# Minibinder substitutions against a bacterial family 2 AP endonuclease

The target was a bacterial family 2 AP endonuclease, or possibly one domain of it.

Target sequence: MKIGVLTDNFLCPLTGAIKKASRLGLAGVQIYAVSEEFNASLLKNTAKLDEYLKLLKDSNLVISALCGDMGGHGFEIAGDNPERIEKSKAIIDLAAACGTRVITTHIGVIPDDEKSEKFAAMVSALDALGSYGKKQGITLAIETGPEKPETLKKFIDHTHGGVGVNLDPANFVMVTDVDPAKAVEILGKHIVHTHVKDGIMKKKADPRLIYDFFANGGIGDMRMADYFVETPVGKGSVDFDAYINALKNAGYDGFFTIEREAGPDPEKDIESAAVFIKSRLEAGGYK

Starting minibinder sequence: RRRRLRRLMRRFARSFKENILRYRYRFIRWFGEDNFKFLMRLADEGEDTSDEDLERFRKLMRRMRVVFGDDELLEEYFEEFKEIERE

All structures here were computer models, and all effects on binding were predicted from them rather than measured.

Mutant 1. Glu33Tyr + Arg65Lys ranked far worse than the starting binder. Glu33, in helix 2, had formed a salt bridge with target Lys87 and a backbone hydrogen bond with Met70. The uncharged tyrosine kept only the packing against target Val34. In helix 3, Lys65 lost the arginine's links to target Gly220 and Asp221, and binder residues 29, 30 and 66 also gave up contacts. The damage was too widespread to assign to either substitution.

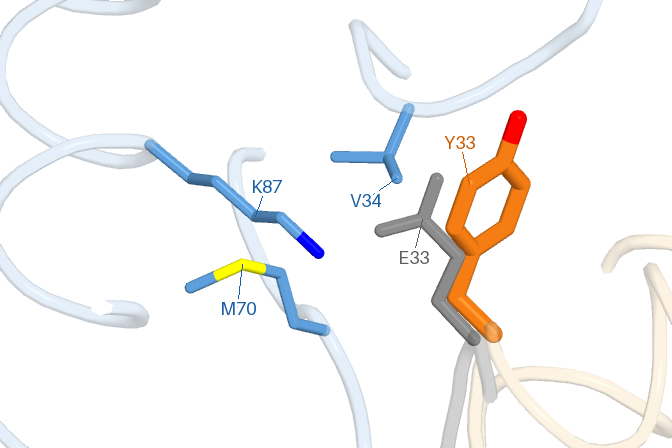
Glu33Tyr beside target Val34, Met70 and Lys87, with the old side chain gray, the new one orange and target residues blue. Each close-up shows one of several predicted models, with close polar atoms joined by dashes; the description keeps to bonds found in a majority of the models.

Mutant 2. Arg63Tyr + Asp70Met also ranked far worse, and no reliable complex was modelled. Arg63, in helix 3, had hydrogen-bonded to the backbone of target Phe214 and Ala215, while Asp70, in a binder loop, had paired with target Arg223. Methionine could not supply that charge, and a rigid aromatic ring may have fitted poorly against the target backbone. The starting binder remained the current lead.

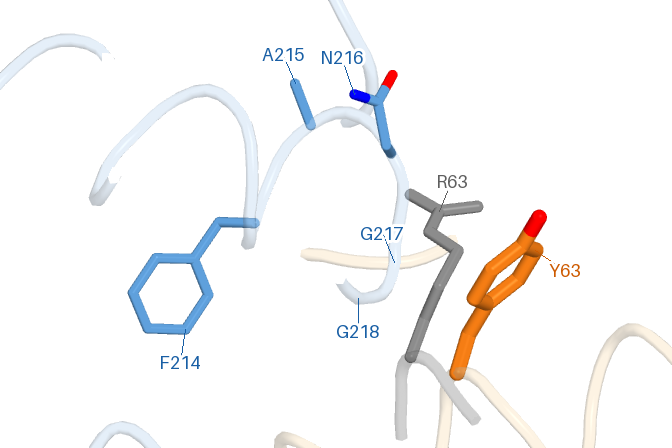
Arg63Tyr beside target residues Phe214 through Gly218.

Mutant 3. Leu21His + Val66Ala ranked better and became the current lead. His21, in helix 1, lay against target Leu11, Cys12 and Pro13 as leucine had. Ala66, in helix 3, preserved both the packing on target Phe214 and the backbone hydrogen bond with Met224, so neither required valine's extra bulk. Binder Arg29 lost a backbone hydrogen bond with target Gly72. The contacts did not explain the gain.

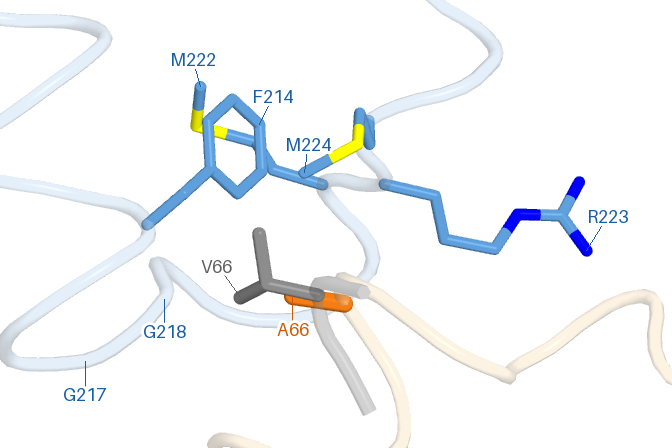
Val66Ala beside target Phe214, Gly217, Gly218 and Met222 through Met224.

Mutant 4. Arg29Phe + Val67Ile was expected to hurt binding severely, and its placement on the target was uncertain. In the current lead, Arg29 reached from helix 1 into a cluster of target acids, Asp69, Glu143, Glu259 and Glu261, and hydrogen-bonded to His106. Phenylalanine offered no charge to balance them. Since Val67, in helix 3, had only grazed target Phe214 and Met224, losing the arginine seemed the likelier cause.

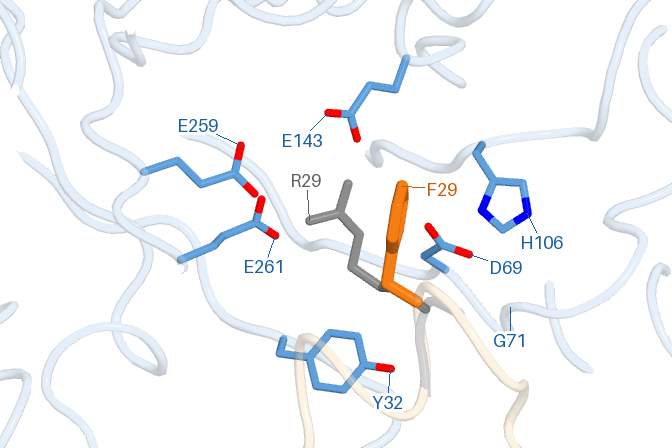
Arg29Phe with target Tyr32, Asp69, His106, Glu143, Glu259 and Glu261.

Mutant 5. Tyr25Glu + Gly32Ala ranked far below the current lead and gave no dependable binding geometry. Tyr25, in helix 1, had rested against target Leu6, Asp8, Tyr32 and Glu261 and hydrogen-bonded to Glu259. Glutamate removed the ring and probably brought negative charge into an already acidic site. Binder Gly32 had made only glancing contact with target Met70, Gly71 and Gly72, although adding a methyl group could also have strained the binder loop it occupied.

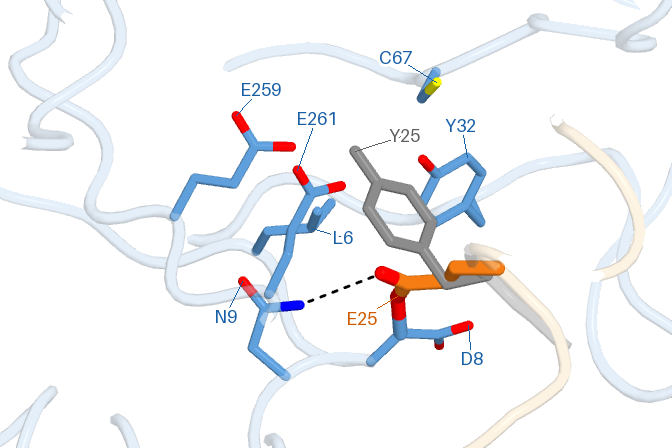
Tyr25Glu with target Leu6, Asp8, Tyr32, Glu259 and Glu261.

Mutant 6. Arg63Ala + Arg65Glu left the ranking about the same, and the current lead was kept. Ala63 still touched target Gly217 but lost arginine's contacts with Ala215 and Asn216. Glu65 gave up the salt bridge to target Asp221, and binder residues 21, 29 and 66 each lost a contact. That so much could go at little predicted cost suggested that neither helix 3 arginine was essential.

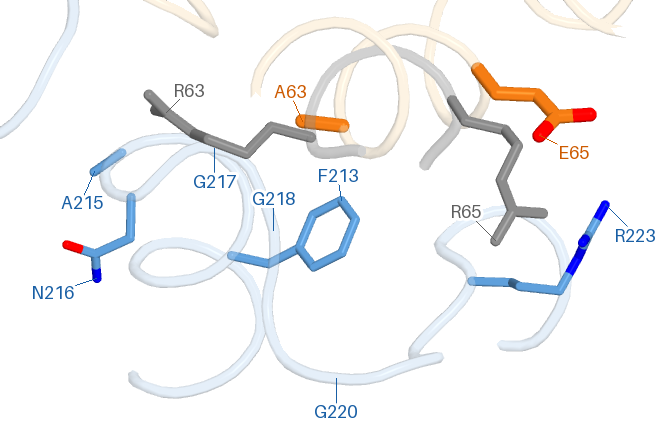
Arg63Ala + Arg65Glu near target Ala215, Asn216, Gly217, Gly220 and Arg223.

Mutant 7. For His21Pro + Arg26Lys, the ranking was far worse. Pro21 kept contact with target Leu11 and Cys12 but not Pro13, and Lys26 lost the arginine's packing against target Glu261. Binder Arg63 gained a hydrogen bond, but Arg29 lost its salt bridge to target Glu259, and binder Glu33 separated from target Val34 and Met70. Proline lacks the backbone NH a helix needs, so it may have distorted helix 1, where both substitutions sat.

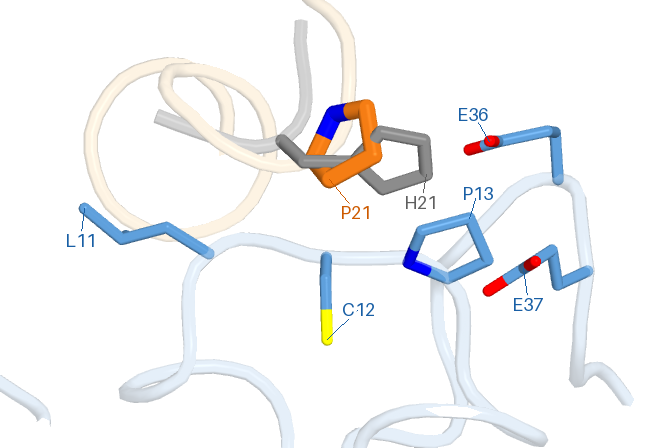
His21Pro near target Leu11, Cys12, Pro13, Glu36 and Glu37.

Mutant 8. Ile28Thr + Arg63Ala was expected to help and was carried forward as the current lead. The smaller Thr28, in helix 1, still packed against target Tyr32, and neighbouring binder Arg29 now did so too. Ala63 again kept only its contact with target Gly217. Threonine may have left Arg29 more room beside the ring, but Arg63Ala had a different partner in mutant 6, so neither substitution could be credited alone.

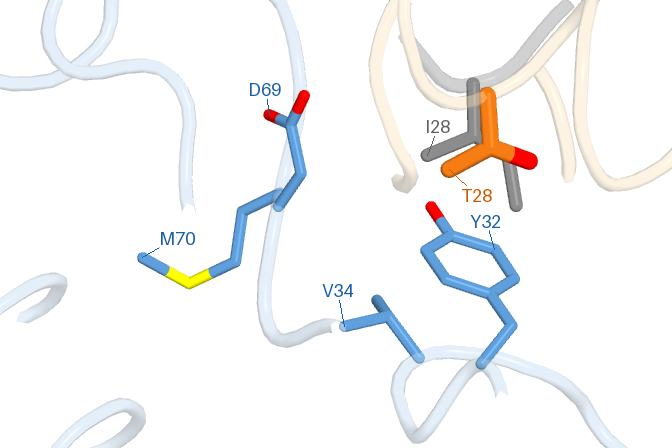
Ile28Thr beside target Tyr32, Val34, Asp69 and Met70.

Mutant 9. Ala66Ile + Asp70Leu ranked much worse, with no trustworthy model of the complex. Ala66 had sat against target Phe214 with its backbone bonded to Met224. That site had accepted valine, but the larger isoleucine may have crowded it. Binder Asp70 had by then only brushed target Arg223 and Ala225. However, this was the second hydrophobic replacement at position 70 to accompany a large drop, so either substitution could have been responsible.

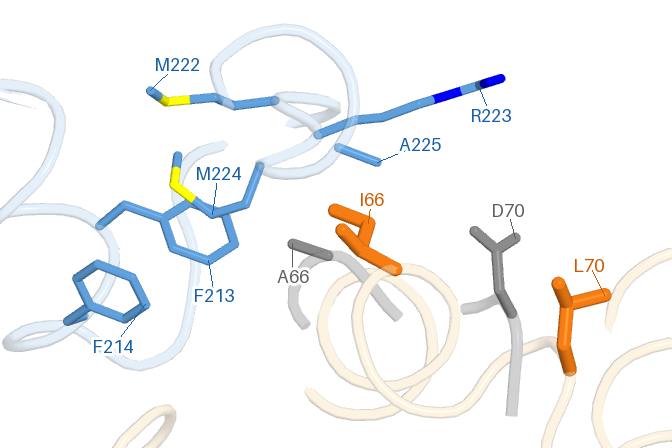
Ala66Ile + Asp70Leu with target Phe213, Phe214 and Met222 through Ala225.

Mutant 10. Trp30His + Arg56Thr made little difference to the ranking and was not adopted. Trp30, in helix 1, had packed against target Tyr211 and Phe214. The smaller histidine ring kept only Phe214, but a new backbone hydrogen bond with target Gly72 may have compensated. Position 56, in helix 3, made no lasting target contact with either residue. The salt bridge from binder Lys82, in helix 4, to target Asp221 disappeared.

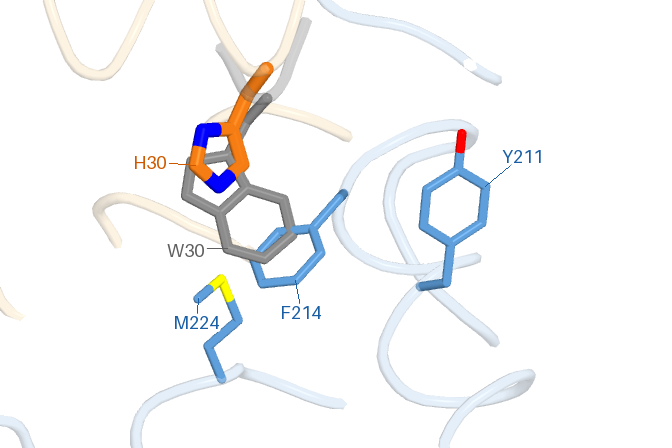
Trp30His beside target Tyr211, Phe214 and Met224.

Mutant 11. Arg65Lys + Asp70Glu ranked roughly level with the current lead, which stayed in place. Lys65 retained the salt bridge with target Asp221, and the longer Glu70 formed one with target Arg223. Both substitutions conserved charge, and the added bridge brought no clear predicted benefit. The tolerance of Lys65 here made Glu33Tyr the stronger suspect in mutant 1, although the backgrounds differed.

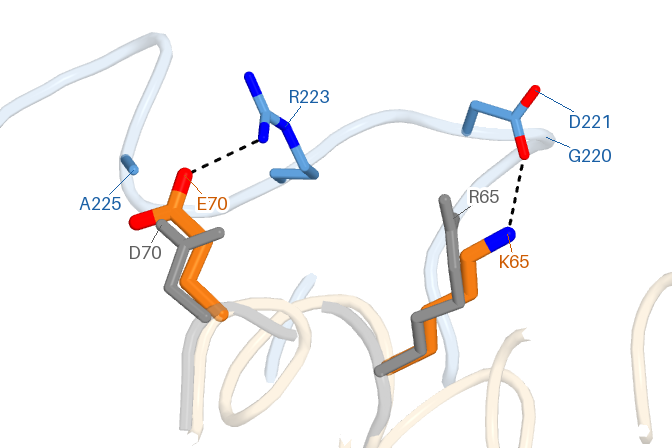
Arg65Lys + Asp70Glu with target Gly220, Asp221, Arg223 and Ala225.

Mutant 12. Arg29Met + Val67Thr was expected to hurt. Met29 packed against target Tyr32, Cys67 and Asp69 but lost all of arginine's salt bridges. Thr67, like valine, only skimmed target Phe214. Binder Arg65 and Lys82 also released target Asp221, and binder Ala66 lost its bond to target Met224. Together with mutant 4, this suggested that hydrophobic contact could not replace positive charge at position 29, though position 67 had changed both times.

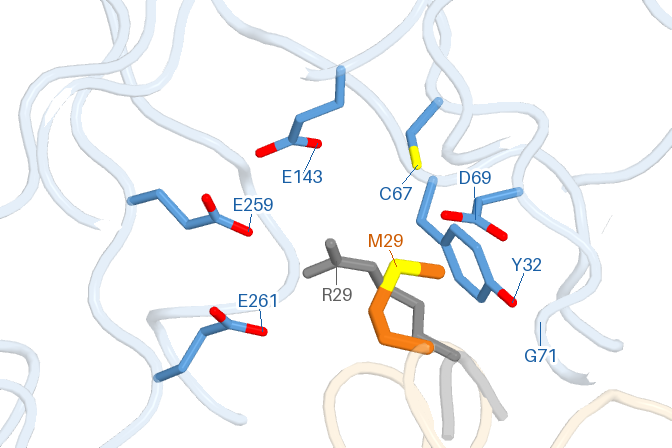
Arg29Met with target Tyr32, Cys67, Asp69, Glu143, Glu259 and Glu261.

Mutant 13. Lys37Glu + Glu75Arg left the ranking essentially unchanged and was set aside. Neither position 37, in helix 2, nor position 75, in helix 4, held a steady target contact before or after, which probably explained why both charges could be reversed. The bridge from binder Lys82 to target Asp221 was again lost without evident cost.

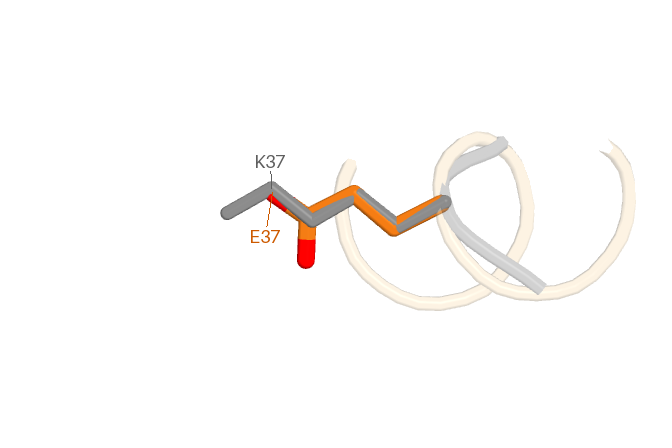
Lys37Glu, with no target residue near enough to be drawn.

Mutant 14. Arg24Tyr + Lys82Arg ranked worse. Arg24, in helix 1, had formed salt bridges with target Asp8, Glu36 and Glu37. Tyrosine traded them for packing against target Tyr32, Val34 and Ser35 and a hydrogen bond to the Val34 backbone. Binder Glu33 lost its own contact with target Val34, and Arg82 did not engage target Asp221. Because that last bridge had seemed dispensable in mutants 10 and 13, removing the charge at position 24 was the more plausible cause.

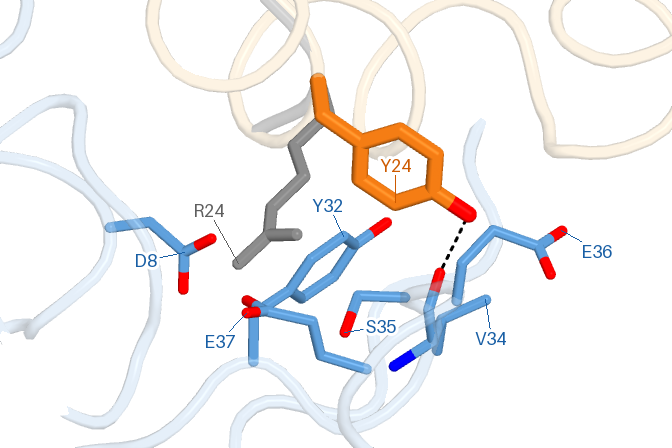
Arg24Tyr with target Asp8, Tyr32 and Val34 through Glu37.

The best design overall was mutant 8, which carried Leu21His + Ile28Thr + Arg63Ala + Val66Ala. It ranked better than the starting binder, and its interface was modelled with confidence.

Final minibinder sequence: RRRRLRRLMRRFARSFKENIHRYRYRFTRWFGEDNFKFLMRLADEGEDTSDEDLERFRKLMRAMRAVFGDDELLEEYFEEFKEIERE

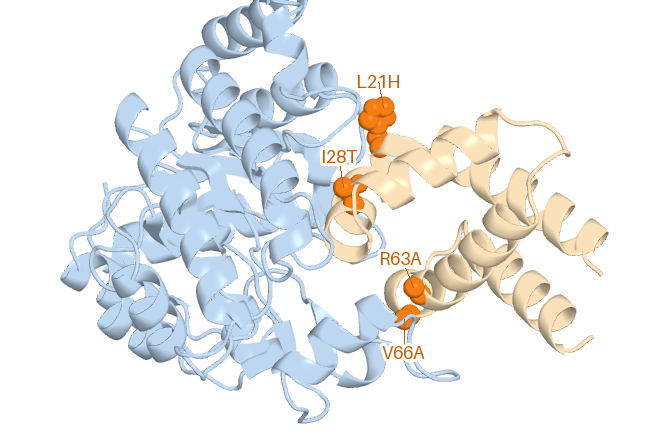
The whole final complex, with the target pale blue, the binder pale orange and side chains that differ from the start shown as orange spheres.

Although substitutions were always tested in pairs, the predictions favored a binder whose helix 1 presented positive charge to the target's acidic residues. That meant Arg29 facing target Asp69, Glu143, Glu259 and Glu261, and Arg24 facing target Asp8, Glu36 and Glu37. Between them, binder Tyr25 supplied a packing ring and a hydrogen bond to target Glu259. The better designs also kept binder Glu33 opposite target Lys87 and a ring at position 30, tryptophan or histidine, against target Phe214.

Around that core, the predictions favored modest side chains: histidine at binder position 21 against target Leu11 through Pro13, threonine at 28 against target Tyr32, and alanine at 63 and 66 against target Gly217 and Phe214. Salt bridges to target Asp221 and Arg223 appeared optional. The changes to avoid, as far as the pairs could show, were uncharged residues at binder positions 24 and 29, an acid at 25, proline at 21, tyrosine at 33, and bulky or hydrophobic replacements at 63, 66 and 70.